# Side-chain swaps in a nanobody against gamma-glutamylcyclotransferase

The target was a gamma-glutamylcyclotransferase from Bacillota, or possibly one domain of it, and the binder was a nanobody (VHH).

Target sequence: MQKRYYAAYGSNLNIQQMKQRCPSARTIGTSTIPDYELLFKGNHRGAYLTIEARLDAEVPVGIWEVDPEAEMALDQYEDYPTLYYKKEMILPVHEFASGGIKDRPVFVYIMDESHPLAMPSREYIEICLVGYEDFNFDGSYIYIAINQYKKSVK

Starting nanobody: QVKLEESGGGSVQTGGSLRLTCAASGRTSSIKAMGWFRQAPGKEREFVSGILWFDGTTGYADSVKGRFTISRDNAKNTVDLQMNSLKPEDTAIYYCAASGNLKVPTSRDEDAYWGQGTQVTVSS

Predicted starting complex, target first:
Amino acid sequence: MQKRYYAAYGSNLNIQQMKQRCPSARTIGTSTIPDYELLFKGNHRGAYLTIEARLDAEVPVGIWEVDPEAEMALDQYEDYPTLYYKKEMILPVHEFASGGIKDRPVFVYIMDESHPLAMPSREYIEICLVGYEDFNFDGSYIYIAINQYKKSVK
Amino acid sequence: QVKLEESGGGSVQTGGSLRLTCAASGRTSSIKAMGWFRQAPGKEREFVSGILWFDGTTGYADSVKGRFTISRDNAKNTVDLQMNSLKPEDTAIYYCAASGNLKVPTSRDEDAYWGQGTQVTVSS
């Protein structure tokens, strides 16, 4: 496997945690996935972030460069291909080290859509919020996703 | 506060090399990105090269790619720019810049730190 660009929208935006999981990964920049929304969904092991298609919504993403070792580690963490599958797309990446914008092929993990909305632990939410702060993203995306769950159980 | 001091500028003939050093002092733990910019007479300041402090990821302007190399020394809190195969169009004042954000600053970033600049002159 070759190095690839990975688009993160959840706990892997947390730079401290990502360095522990994937010491070789490098921070590249930011982008936005159009027409997707951020959701908390889960299984018997817990609730985590995912994205699903939704017209006029968007999801901010941090872009990492990952080598084969890092991608293998991510695959294990994401329980790929059972819990999350991979989707490839081309995104305009706003690169940190050059200040430029460059179209790059990225992959993103998406949870199998059959899973229900679910509430994550407070700890998981806090990890994700730190990641949003690390990448200078608006934390309201996280709270909107929480609110979608709350609406679903009323 | 962060203070930046450049050194290593000077005069050299076309094809020559120079190494610039930027030393950071003060609250250096807040630095997340550093870079080099240059300004020739009558022109706007332009990006030359950048480096992320955290993981060493580098970026270069197309005009210097393959000729210039940026590097960092975490122990010395320095960033170097090795400039090879210099051309007359590389003549400029070179400025070191630092940011507390996870990206190289722009000339309009109000929270960026800038050095005083060092002159590089490349003669035919």

The target's site spanned the helical residues I15, K19 and D134, the strand residues R26, T27, I28, G99 and K102, and the loop residues A25, F96, A97 and S98. Numbering runs sequentially along each chain and follows no antibody scheme.

Every structure and effect here came from computational prediction, and none was measured. In each round, a script made swaps in the baseline, meaning the best nanobody so far.

## Round 1: D55S/T58I

Both swaps fell in CDR2. D55 rested against the target's R26 and hydrogen-bonded to T27, including its backbone, while T58 grazed the target's A97.

Predicted binding after D55S/T58I was far worse than that of the baseline. The variant could not be placed reliably on the target. Serine is shorter than aspartate and uncharged, so it may have failed to keep the bonds to T27, though T58I could also have contributed.

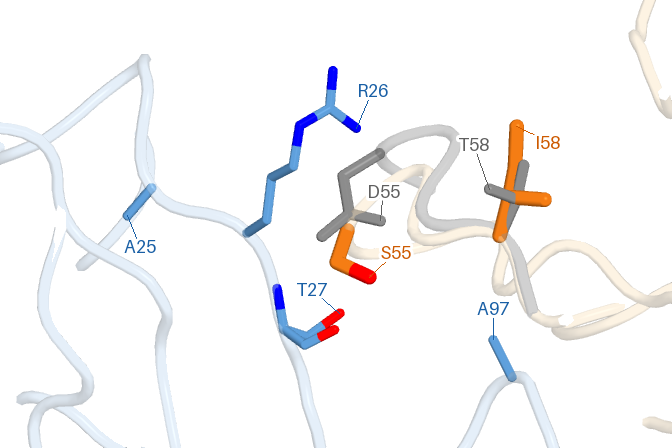
D55S/T58I laid onto the earlier design's pose near target R26, T27 and A97, with old side chains gray, new ones orange and target residues blue. Each close-up shows one of several predicted models, with close polar atoms joined by dashes; the text counts only contacts that most of the models share.

## Round 2: G50R/D55Q

G50, in CDR2, only brushed the target's A97. It became arginine, while D55, the partner of target R26 and T27, became glutamine.

G50R/D55Q was expected to weaken the complex greatly, and no dependable binding mode emerged. Arginine may have been too large for a glycine's space. Glutamine can hydrogen-bond, but it lacks aspartate's charge and reaches further.

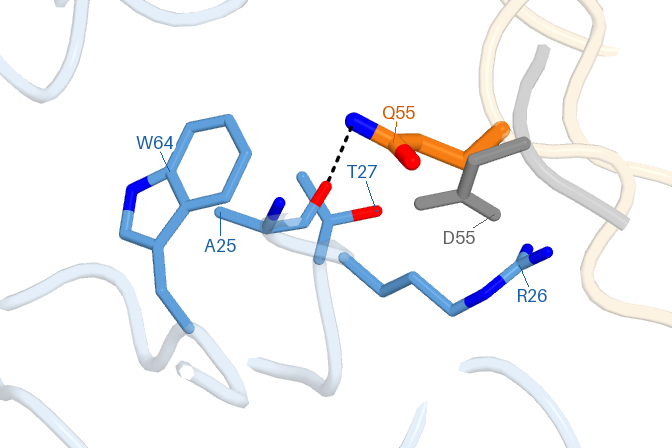
D55Q beside target A25, R26, T27 and W64.

## Round 3: G50F/L102W

This round put aromatic rings at G50, near the target's A97, and at L102 in CDR3, which leaned on the target's F96.

The G50F/L102W change sharply decreased predicted affinity, leaving the nanobody's position uncertain. Tryptophan can stack on phenylalanine, but either new ring might have crowded the F96–A97 loop.

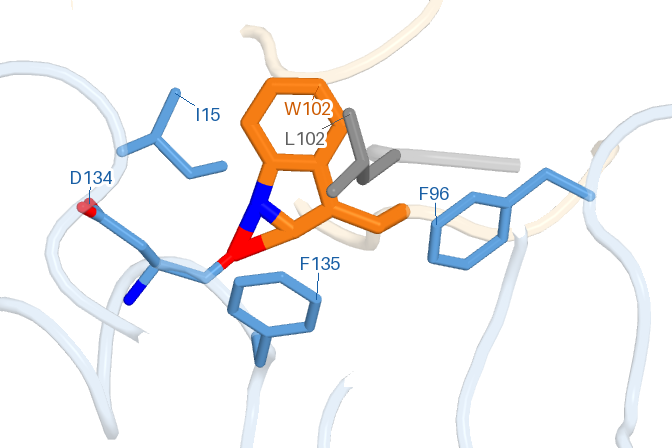
L102W with target I15, F96, D134 and F135.

## Round 4: G100S

G100 sat in CDR3 and had no consistent contact with the target.

With G100S, the modelled complex was about as stable as before, and the baseline was kept. Serine did not engage the target either, and the binder's D55 stopped resting against target R26. The position appeared to tolerate a small polar side chain.

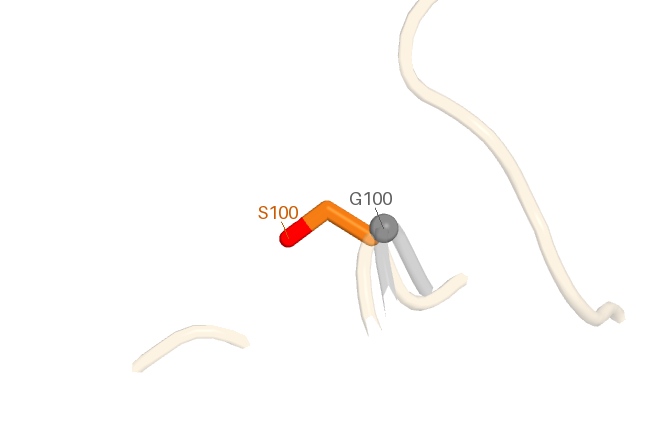
G100S, with no target residue close enough to be drawn.

## Round 5: G50D/F54L

G50 lay at the edge of the target's A97. F54, also in CDR2, pressed its ring against target I15, K19 and T27.

For G50D/F54L, the computed result was a large loss of binding relative to the baseline, without a trustworthy arrangement of the complex. A poorly hydrated charge at position 50 was one possible cause. The effect of leucine could not be separated from it.

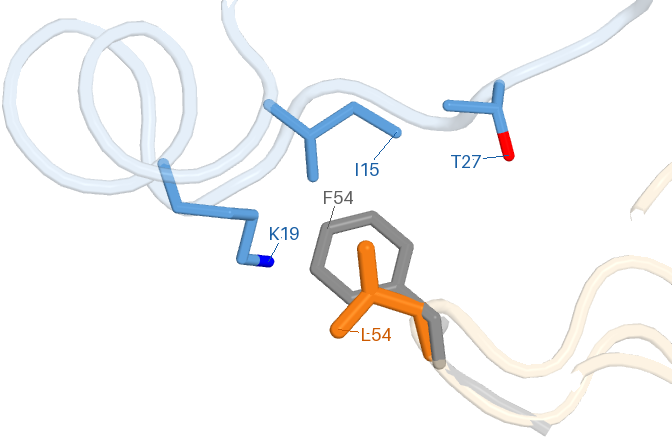
F54L laid onto the earlier design's pose, near target I15, K19 and T27.

## Round 6: G50K/T58I

G50 and T58 each made only glancing contact with the target's A97.

Predicted binding after G50K/T58I fell far below the baseline's, and the nanobody found no clear seat. Light contact evidently did not guarantee room for larger side chains, although both positions had only been changed in pairs.

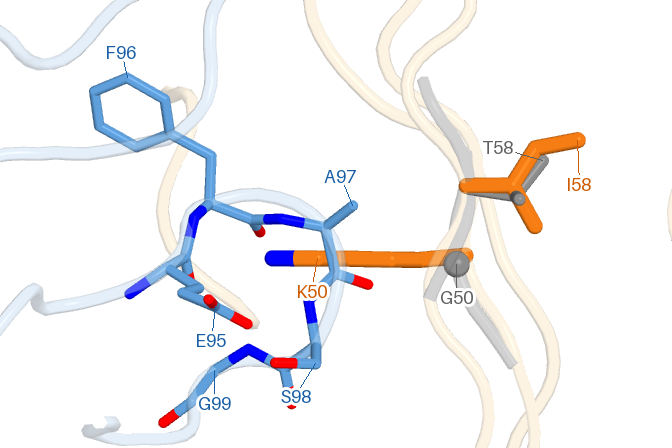
G50K/T58I laid onto the earlier design's pose, beside the target stretch from E95 to G99.

## Round 7: T57G/V104I

T57, in CDR2, skimmed target R26, T27, I28 and A97. V104, in CDR3, lay against target A97 and formed a backbone-to-backbone hydrogen bond with F96.

T57G/V104I was expected to weaken the complex severely, and its geometry was unresolved. Glycine may have loosened CDR2, or isoleucine's extra carbon may have pushed the paired backbones apart.

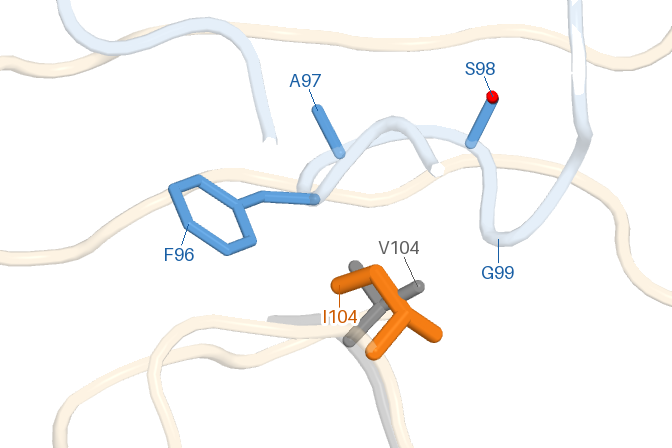
V104I beside target F96, A97, S98 and G99.

## Round 8: M34V

M34, in CDR1, made no steady contact with the target.

The M34V change increased predicted affinity, and the variant became the baseline. Valine also stayed clear of the target, and the binder's D55 no longer lay against target R26, so the contacts did not explain the gain. This position usually faces a nanobody's core, where a β-branched residue might have adjusted the support for the loops.

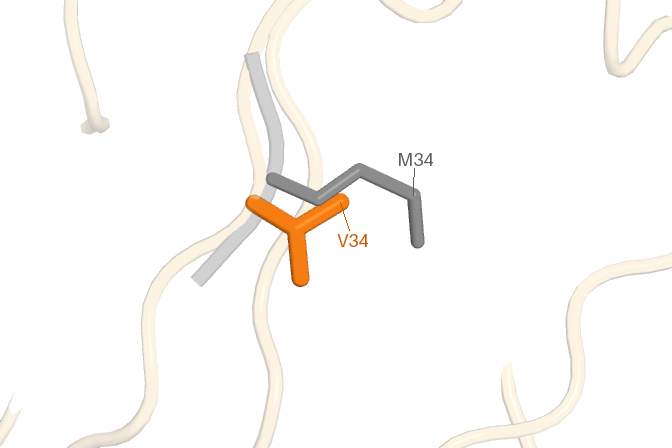
M34V, with no target residue near enough to be shown.

## Round 9: L52N/G59S

In the M34V baseline, L52 of CDR2 nestled against target F96 and A97, and G59 brushed target A97 and S98.

With L52N/G59S, the modelled complex was much less stable and had no reliable orientation. A polar amide probably suited this nonpolar patch less well than leucine, though serine at position 59 may have shared the blame.

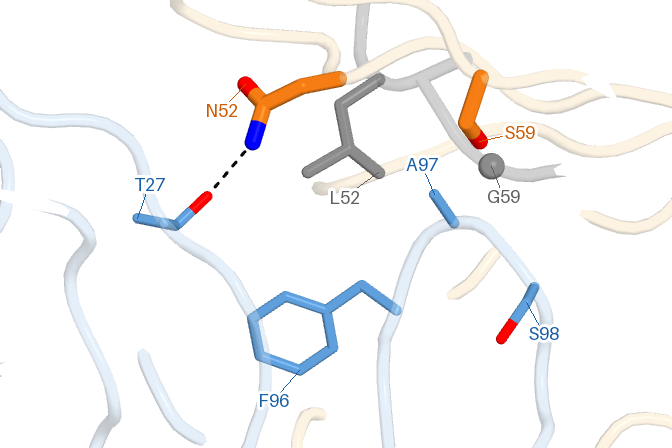
L52N/G59S near target T27, F96, A97 and S98.

## Round 10: L52R/V104G

L52 covered target F96 and A97. V104 hydrogen-bonded to F96 through its backbone and now touched both A97 and S98.

For L52R/V104G, the computed result was a steep loss of binding, with no credible docking. The pair removed hydrophobic cover from the same target loop and introduced a charge. Glycine could still form the backbone bond, but its flexibility may have made that harder to hold.

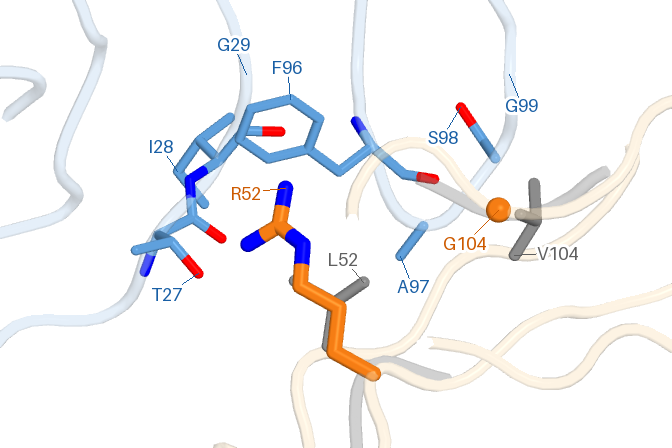
L52R/V104G laid onto the earlier design's pose, near target T27, I28 and F96 to G99.

## Round 11: I51T/G59L

Both CDR2 residues were marginal contacts, I51 with target A97 and G59 with A97 and S98.

Predicted binding after I51T/G59L was far poorer than the baseline's, and placement was uncertain. Threonine may have weakened the nanobody's internal packing, or position 59 may have lacked room for a side chain, which would also fit round 9.

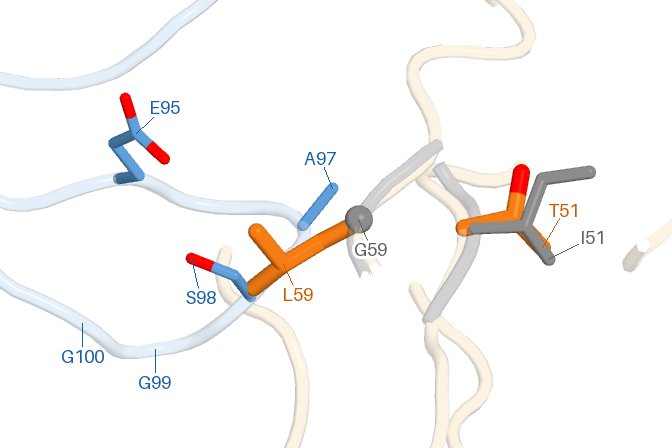
I51T/G59L laid onto the earlier design's pose, near target E95, A97, S98 and G99.

## Round 12: G50K/D55R

G50 bordered target A97. In this baseline, D55 hydrogen-bonded to target R26 through its own backbone and kept its bonds to T27.

G50K/D55R was expected to weaken the complex drastically, and no convincing arrangement appeared. Arginine at position 55 reversed the charge near target R26 and could not accept hydrogen bonds as aspartate did. Lysine at position 50 was an equally plausible cause.

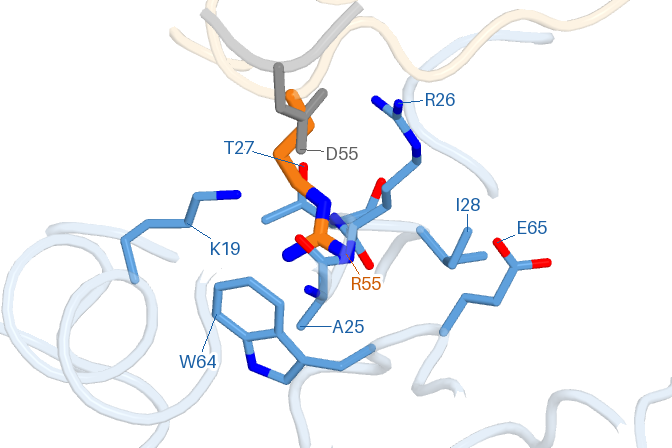
D55R laid onto the earlier design's pose, near target K19, A25, R26 and T27.

## Round 13: K103V/V104Q

These CDR3 neighbors both met the target's F96, K103 by lying against it and V104 by backbone pairing. V104 also touched A97 and S98.

The K103V/V104Q change greatly decreased predicted affinity, and the contacts could not be read reliably. Valine may have lacked lysine's reach toward F96, while glutamine may have been too long and polar for position 104.

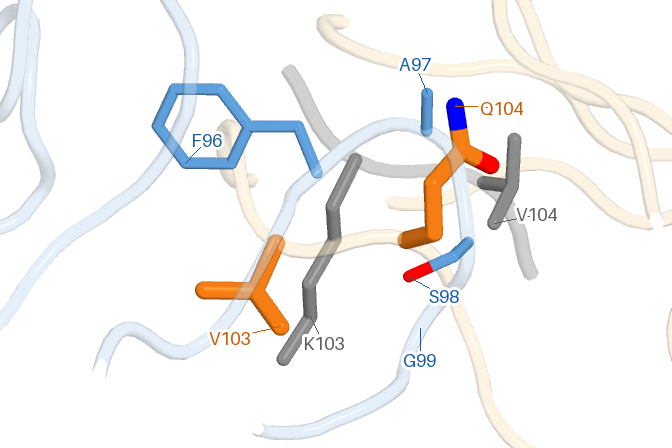
K103V/V104Q beside target F96, A97, S98 and G99.

## Round 14: I51K

I51 had only a faint contact with the target's A97.

With I51K, the modelled complex was less stable than the baseline. Lysine kept that faint contact, and the binder's D55 settled back against target R26, so the interface offered no clear explanation. Position 51 may have needed a hydrophobic residue to support CDR2, consistent with round 11.

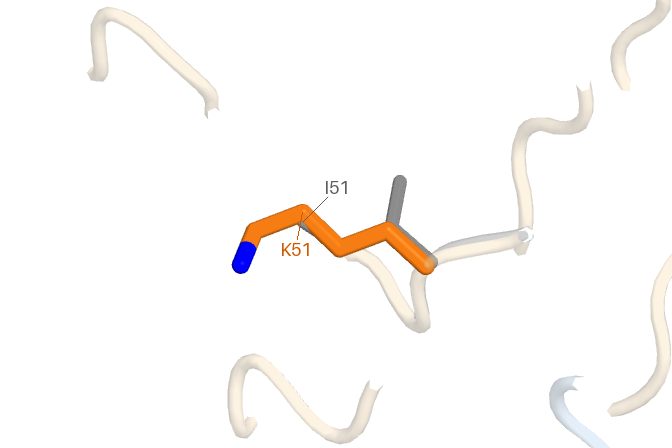
I51K, with no target residue within drawing range.

## Round 15: F54V/G100S

In this baseline, F54 rested on target I15 and T27, while G100 had no lasting target contact.

For F54V/G100S, the computed result was a gain in binding, and both swaps were carried forward. V54 gave up the ring's contacts, and its backbone hydrogen-bonded to target K19. S100 remained off the interface. The smaller side chain may have let CDR2 settle differently. The neutral result in round 4 pointed toward F54V, but that test preceded M34V, and F54V was never tried alone.

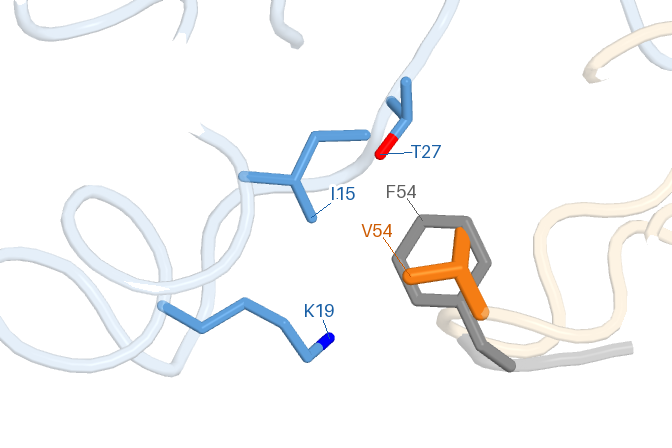
F54V near target I15, K19 and T27.

## The final design: M34V/F54V/G100S

The best design carried M34V/F54V/G100S. It was predicted to bind far better than the starting nanobody, with a confidently modelled interface.

Final nanobody: QVKLEESGGGSVQTGGSLRLTCAASGRTSSIKAVGWFRQAPGKEREFVSGILWVDGTTGYADSVKGRFTISRDNAKNTVDLQMNSLKPEDTAIYYCAASSNLKVPTSRDEDAYWGQGTQVTVSS

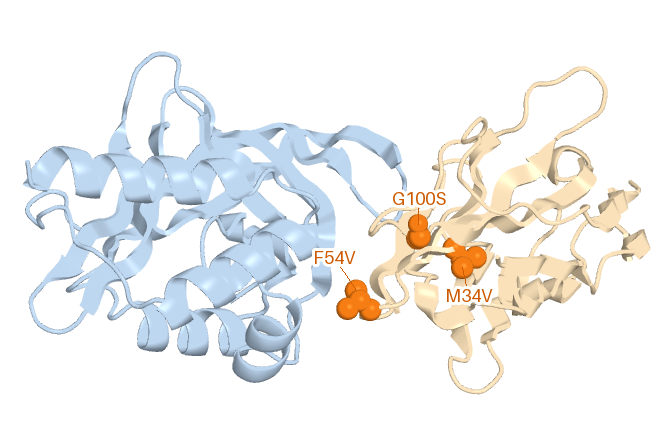
The whole final complex, with the target pale blue, the binder pale orange and the side chains that differ from the start as orange spheres.

## What this target wants from a binder

The predictions favored close nonpolar cover for the target's F96–S98 loop. The binder's L52, L102 and the long side chain of K103 met F96, L52 and V104 met A97, and V104 and framework F47 met S98. V104 also paired its backbone with F96.

At target R26 and T27, they favored short hydrogen-bonding side chains. The binder's D55 bonded to both residues, and T57 bonded to the T27 backbone. Position 54 did not need a ring, since valine served there with a backbone bond to target K19. Away from the interface, valine was preferred to methionine at position 34, and serine was tolerated at 100.

The predictions argued against side chains at the binder's G50 and G59, polar residues at 51 and 52, and replacement of D55 or V104. Apart from I51K, these warnings rested on paired swaps, so individual blame remained uncertain. The binder's framework K65 also lay near the target's like-charged K102, a possible repulsion that no round tested.